Interviewer: Which surface of the target does the binder cover?

Designer: A mostly helical patch, part hydrophobic and part charged, and the adjoining loops of a RelE/StbE family mRNA interferase toxin from the Patescibacteria group. All structures and outcomes here are computed, not measured.

Interviewer: The target sequence is: MHLRTLTVRLKMSSIKSKRIEFTNLFNKQRDSAPLDVKIAFRDALELFLEHPTHAALRNHTLAGKYAGVHSIDVTADWRALYRKESEQIIFVALGTHAELYG

The starting nanobody, numbered sequentially rather than by an antibody scheme, is: EVQLVESGGGLVQPGGSLRLSCAASGRIDGIGYMGWYRQAPGKGRELVAGIRIRDGDTGYADSVKGRFTISRDNAKNTLYLQMNSLRPEDTAVYYCAFSTSRYYSGGILSFKYWGQGTLVTVSS

Co-folded model of the target and the binder:
Amino acid sequence: MHLRTLTVRLKMSSIKSKRIEFTNLFNKQRDSAPLDVKIAFRDALELFLEHPTHAALRNHTLAGKYAGVHSIDVTADWRALYRKESEQIIFVALGTHAELYG
Amino acid sequence: EVQLVESGGGLVQPGGSLRLSCAASGRIDGIGYMGWYRQAPGKGRELVAGIRIRDGDTGYADSVKGRFTISRDNAKNTLYLQMNSLRPEDTAVYYCAFSTSRYYSGGILSFKYWGQGTLVTVSS
């Protein structure tokens, strides 16, 4: 069983004081993902918590039907989507580029 | 920069065991993950076991959890996969793969170095 909820309080970027939450959909998508994607997401989350604007994450806001949602890279074609709120970061989807946007 | 050579594959009966070895040579600086992929005929590659070098944390695909054990011998630069209670569906070419610690251009995790593969056949 992997840790799914992480609360981090760091003296760093704008996310350091926020709780990390995962929706039921995100957890289902993570649980069904291949092992290498699960490992990659753990590393991406660790990097995100340390340096949320790191170039490797390509952290950016989405538009259109995903307005208000952010994307970070997990692997070359897998993405994790999140919403940013005043007290929390909520991961809402994990999937390939085609699955999420196609 | 890193060369990987697998050994230990072969033919084994269902319920049997094999131990795969992956000998690494060259510079291993900056390697962050070591793992075993497999590819059955007509299927894509699947990571079945991995070790994060930073803390030794291990992970297993659900299909092999409890049956396979990944380990490494730091003194010999060797990665192992102990495979117990083998089933016909474990039949595949098994590849040793190493990844850089955190980043490469264009991504976070990428397995850059690969061995040639060793065939495991589980059949009566």

Is the effect of L109->P on affinity positive, negative or null?

Designer: Strongly negative, by prediction. In the binder's CDR3 loop, L109 rests against target I39 and A40, and with proline no reliable pose emerges. Proline shortens the hydrophobic reach and restricts the backbone, and either could be responsible.

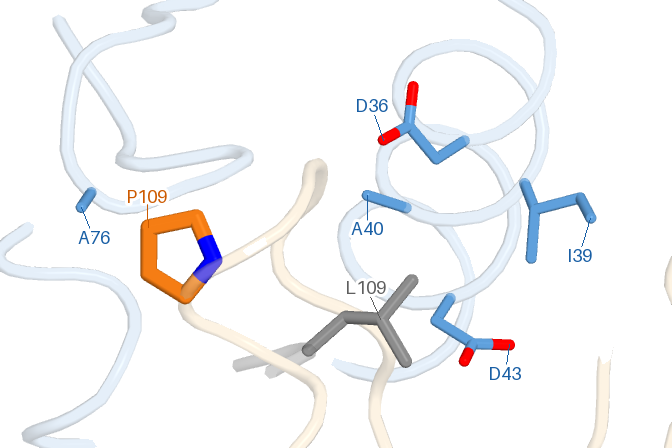
L109->P on the earlier pose, with the old side chain gray, the new one orange, and target residues including I39 and A40 blue. Only one of the repeated predictions is pictured each time, with dashes for its possible hydrogen bonds; the description keeps to bonds found in a majority of the models.

Interviewer: Rate Y33->V, R54->E and R102->H as a modification.

Designer: Very harmful, most likely, with no dependable pose. Y33 in CDR1 normally lies against target I39 and hydrogen-bonds to D43, R54 in CDR2 pairs with target E46, and R102 in CDR3 grazes it. Glutamate may repel E46, but that change isn't isolated.

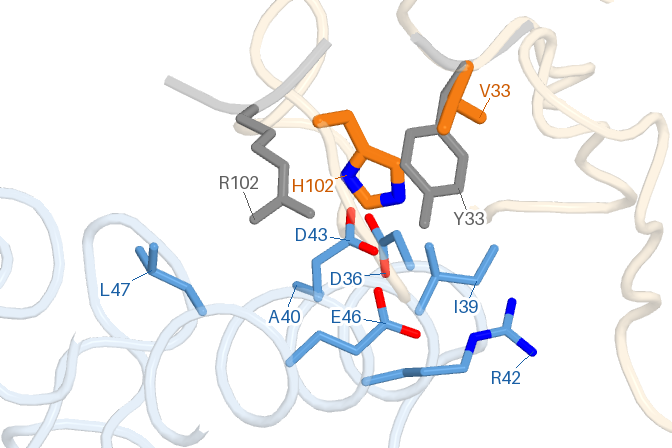
Y33->V and R102->H on the earlier pose, with target I39, D43 and E46.

Interviewer: Classify the candidate with R52->W, R102->K and Y103->Q.

Designer: Sharply affinity-reducing, as modelled, and it can't be placed reliably. Tryptophan cannot replace the salt bridges from CDR2's R52 to target D43 and E46. Also gone are R102, which brushes E46, and the Y103 ring against target L47, H54 and A56.

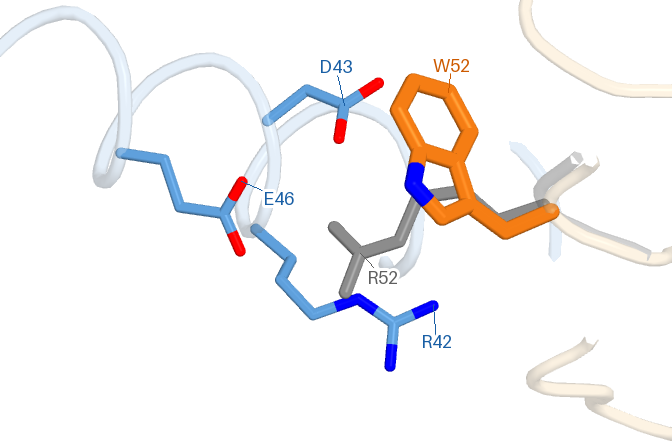
R52->W on the earlier pose, with target R42, D43 and E46.

Interviewer: Choose one label for Y103->K: beneficial, detrimental or neutral.

Designer: Beneficial in the prediction, making this the best design so far. Lysine gives up the ring's packing and finds no steady partner, while binder R102 gains contact with target L47 and a hydrogen bond to the D43 backbone. That may compensate, though other contacts go too, including binder R52's bridge to D43.

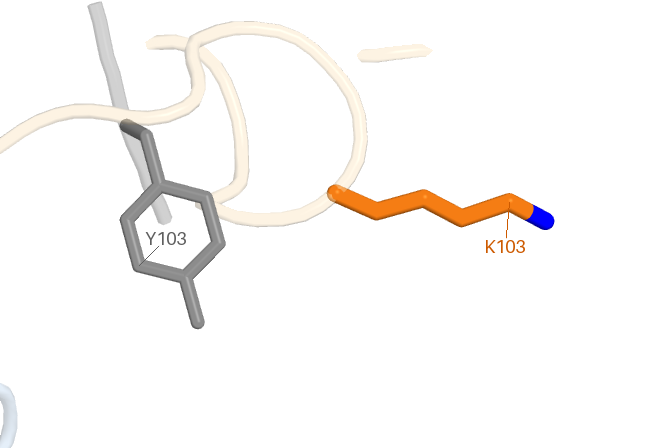
Y103->K, with the old binder laid onto the new pose.

Interviewer: What effect do T100->V, Y104->T and I108->P have on affinity?

Designer: A positive predicted effect, so all three carry forward. Positions 100 and 104 have no lasting target contact before or after. Position 108 moves from target A56 and T75 to T75 and A76, and binder R102 now hydrogen-bonds to the backbone of target A40 instead of D43. Proline may steady CDR3, but its share is unknown.

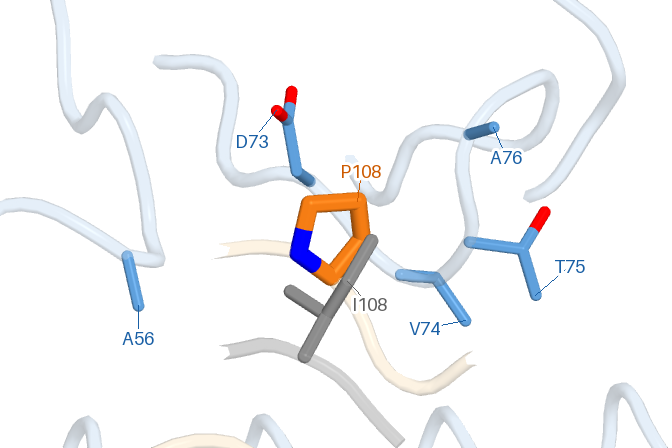
I108->P, with target A56, T75 and A76.

Interviewer: How would you rate P108->G?

Designer: Very harmful, most likely. Proline's packing on target T75 and A76 gives way to a glancing touch on V74 and T75, and binder Y37 stops packing against target D36. Glycine offers less surface and more flexibility, which probably loosens the loop.

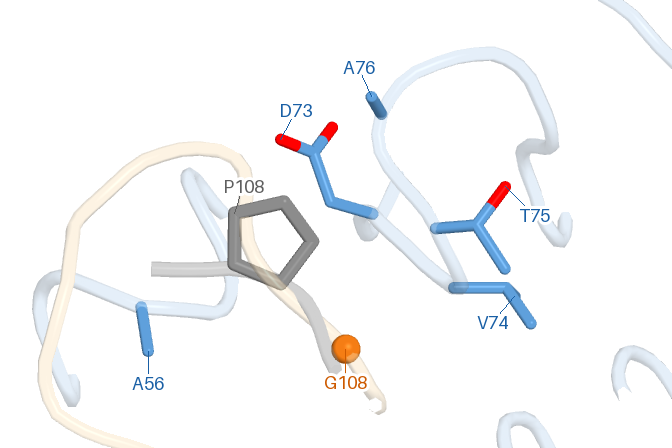
P108->G, with target V74, T75 and A76.

Interviewer: How do you classify G106->P, P108->N and L109->Y?

Designer: Greatly affinity-reducing, by prediction, with no convincing pose. In the best design so far, G106 skims target A55 and A56, P108 meets T75 and A76, and L109 meets A40 and D43. Altering stiffness, polarity and bulk together may spoil that fit.

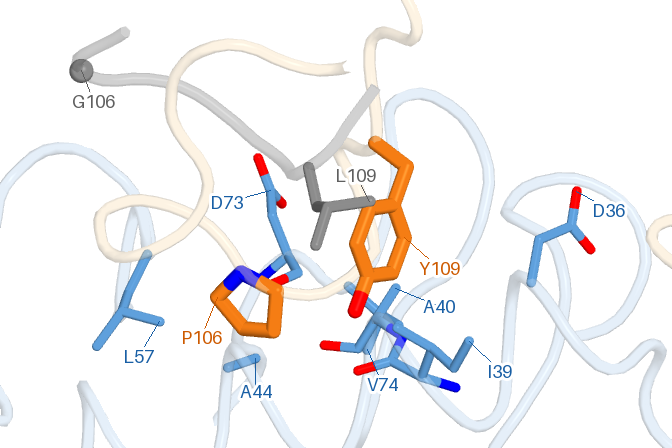
L109->Y and G106->P on the earlier pose, with target I39, A40 and D73.

Interviewer: Which label suits G107->Y, P108->S and F111->I?

Designer: Severely detrimental, as computed, and the placement is uncertain. Beforehand, G107 just reaches target A56, P108 sits on T75 and A76, and F111 has no steady partner. Replacing both glycine and proline could reshape the turn.

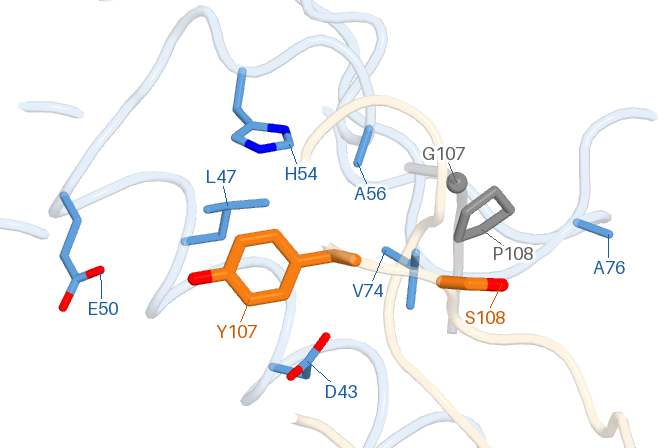
P108->S and G107->Y on the earlier pose, with target H54, A56 and A76.

Interviewer: Are G106->P, P108->V and L109->S together positive, negative or null?

Designer: Strongly negative for predicted affinity. P106 gains packing against target A56, but V108 loses target T75 and A76, and S109 loses A40 and D43. The gain apparently can't offset the lost packing.

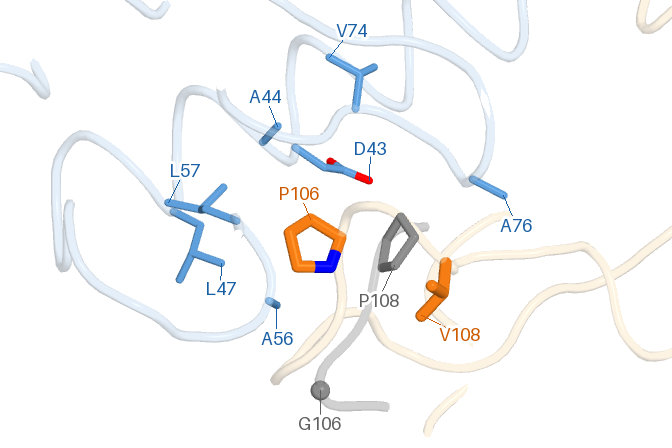
P108->V and G106->P, with target D43, A56 and A76.

Interviewer: Rate D57->T, K103->N and G106->S.

Designer: Most likely very harmful. Binder D57 loses its salt bridge to target R42. In the best design so far, K103 lies against target L47 and pairs with E50, whereas asparagine only brushes L47. S106 has no steady contact. Removing the charge pairs is a plausible cause.

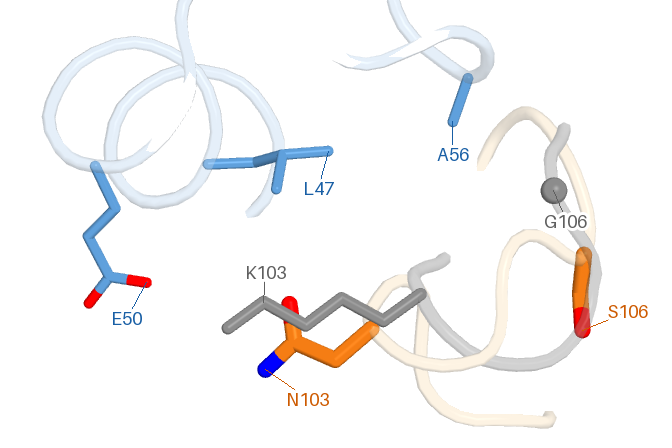
K103->N and G106->S, with target L47, E50 and A56.

Interviewer: Classify Y33->L, G106->D and P108->A.

Designer: Heavily affinity-reducing in the model, with no trustworthy pose. The candidate gives up the ring against target I39 and D43 and the proline against T75 and A76, and adds a charge where glycine skims A55 and A56. Any of these might hurt.

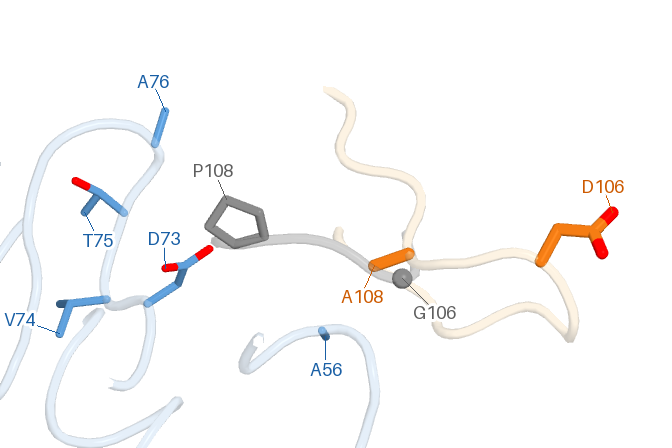
P108->A and G106->D on the earlier pose, with target A56, D73 and T75.

Interviewer: Choose a label for G32->A, S101->Y and K103->Y.

Designer: Beneficial, by prediction, and this becomes the best design so far. The new side chains explain little: A32 has no steady contact, Y101 grazes target D43, and Y103 trades target L47 and E50 for light touches on H54, A55 and A56. But the pose shifts. Binder Y33 and R52 regain polar bonds to target D43, and binder S105 pairs backbone to backbone with target A55, while binder R102 loses its hold. The benefit may come from this resettling.

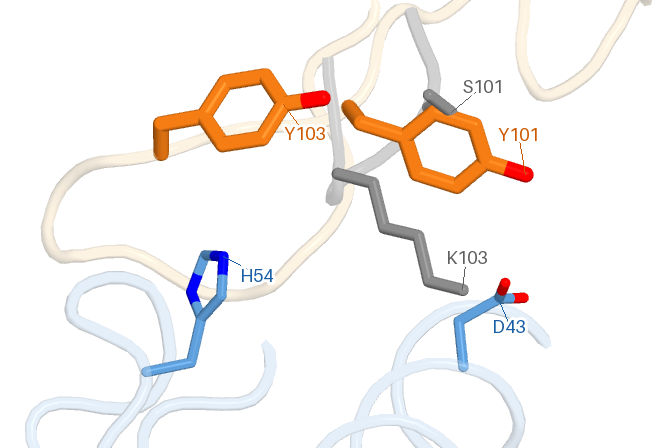
K103->Y and S101->Y, with the old binder on the new pose beside target D43 and H54.

Interviewer: What is the effect of G50->K, R102->N and G106->D?

Designer: Strongly negative, as modelled, leaving no credible pose. Binder G50 lightly touches target L35, and R102 grazes target H54 and A56. G106, however, now hydrogen-bonds through its backbone to target A56, A76 and D73. Aspartate there might crowd the site and repel D73, though it isn't tested alone.

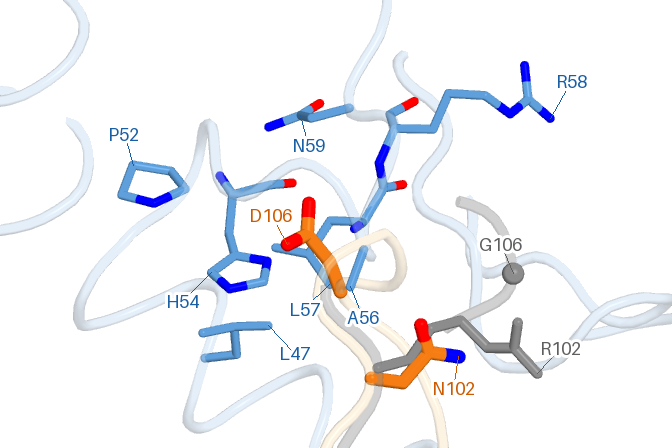
G106->D and R102->N on the earlier pose, with target H54, A56 and R58.

Interviewer: How do S105->P, P108->I and L109->I rate?

Designer: Harmful, most likely. These positions leave target A55, R58 and the helix around D43 for a different pose, with P105 at target N27, I108 at I20, L45 and L49, and I109 at R19. That suggests the loop suits its former site less well.

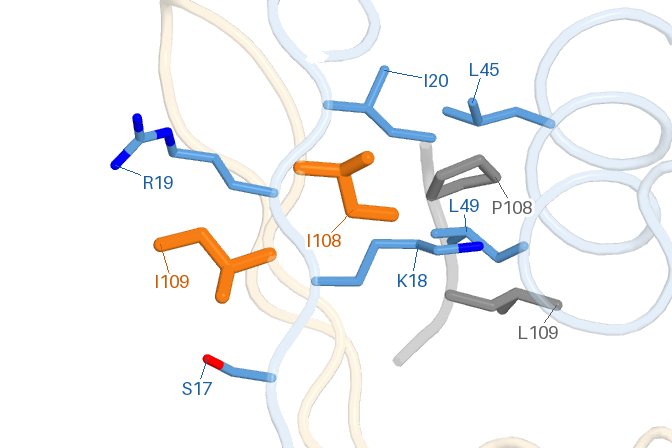
P108->I and L109->I, with the old binder on the new pose beside target R19, I20, L45 and L49.

Interviewer: Is L109->E affinity-enhancing, affinity-reducing or neutral?

Designer: Markedly affinity-reducing, by prediction. Leucine covers target I39, A40 and D43, whereas glutamate ends up at T75 and A76 in a shifted pose. Binder S105 and G106 lose their bonds to target A55 and D73. An acid probably fits poorly on a hydrophobic patch bordered by aspartate.

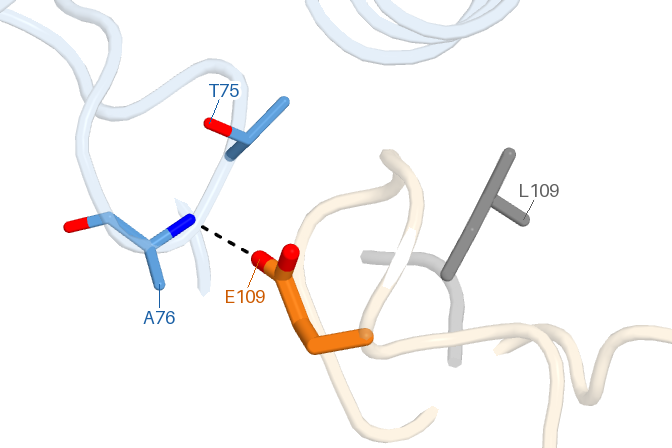
L109->E, with the old binder on the new pose beside target T75 and A76.

Interviewer: Which label fits T104->R, G107->N and L109->H?

Designer: Highly detrimental, as computed. R104 loses threonine's faint target contact, and N107 bonds to the backbone of target V74 where glycine bonds to A56. H109 hydrogen-bonds to target D43 but leaves I39. The pose shifts, again breaking the bonds to target A55 and D73, and the new polar contacts seem a poor exchange.

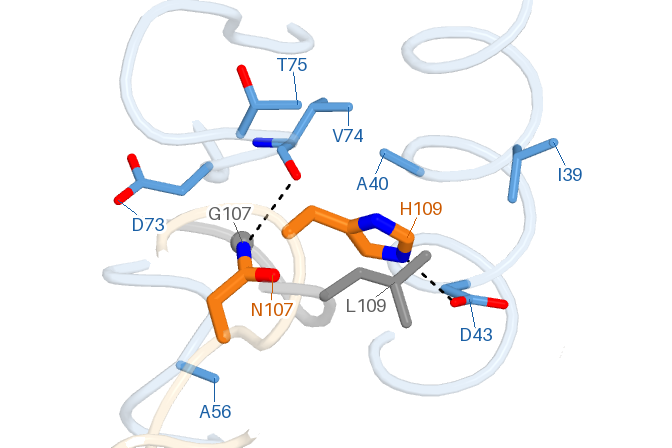
L109->H and G107->N, with target I39, D43, A56 and V74.

Interviewer: Which design is best overall?

Designer: The one carrying G32->A, T100->V, S101->Y, Y104->T and I108->P, with position 103 back to tyrosine. It is predicted to be far better than the start, and its interface is modelled with confidence.

Its sequence is: EVQLVESGGGLVQPGGSLRLSCAASGRIDGIAYMGWYRQAPGKGRELVAGIRIRDGDTGYADSVKGRFTISRDNAKNTLYLQMNSLRPEDTAVYYCAFSVYRYTSGGPLSFKYWGQGTLVTVSS

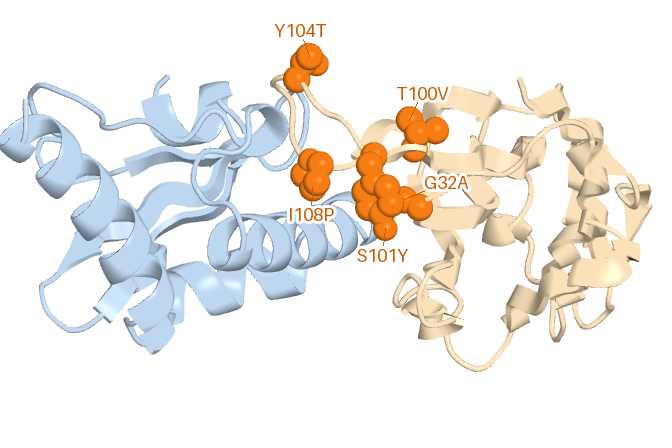
The final complex, with the target pale blue, the binder pale orange and side chains that differ from the start as orange spheres.

Interviewer: What does this target want from a binder?

Designer: The predictions favor hydrophobic cover for the target helix: binder Y33, L109 and F111 on I39, and P108 on D43 and A44. In the binder's framework, L47 covers target L35 and Y37 hydrogen-bonds to D36. They also favor complementary charges in CDR2, with R52 facing target D43 and E46, R54 facing E46, and D55 and D57 facing R42. Binder S105, G106 and G107 bond to the target loops through their backbones, so small residues seem to suit those positions.

The clearest things to avoid are glycine at 108 and proline or glutamate at 109, each very unfavorable alone. Enlarging the glycines at 106 and 107 or removing CDR2's charge pairs also looks risky, though that evidence comes only from combined changes.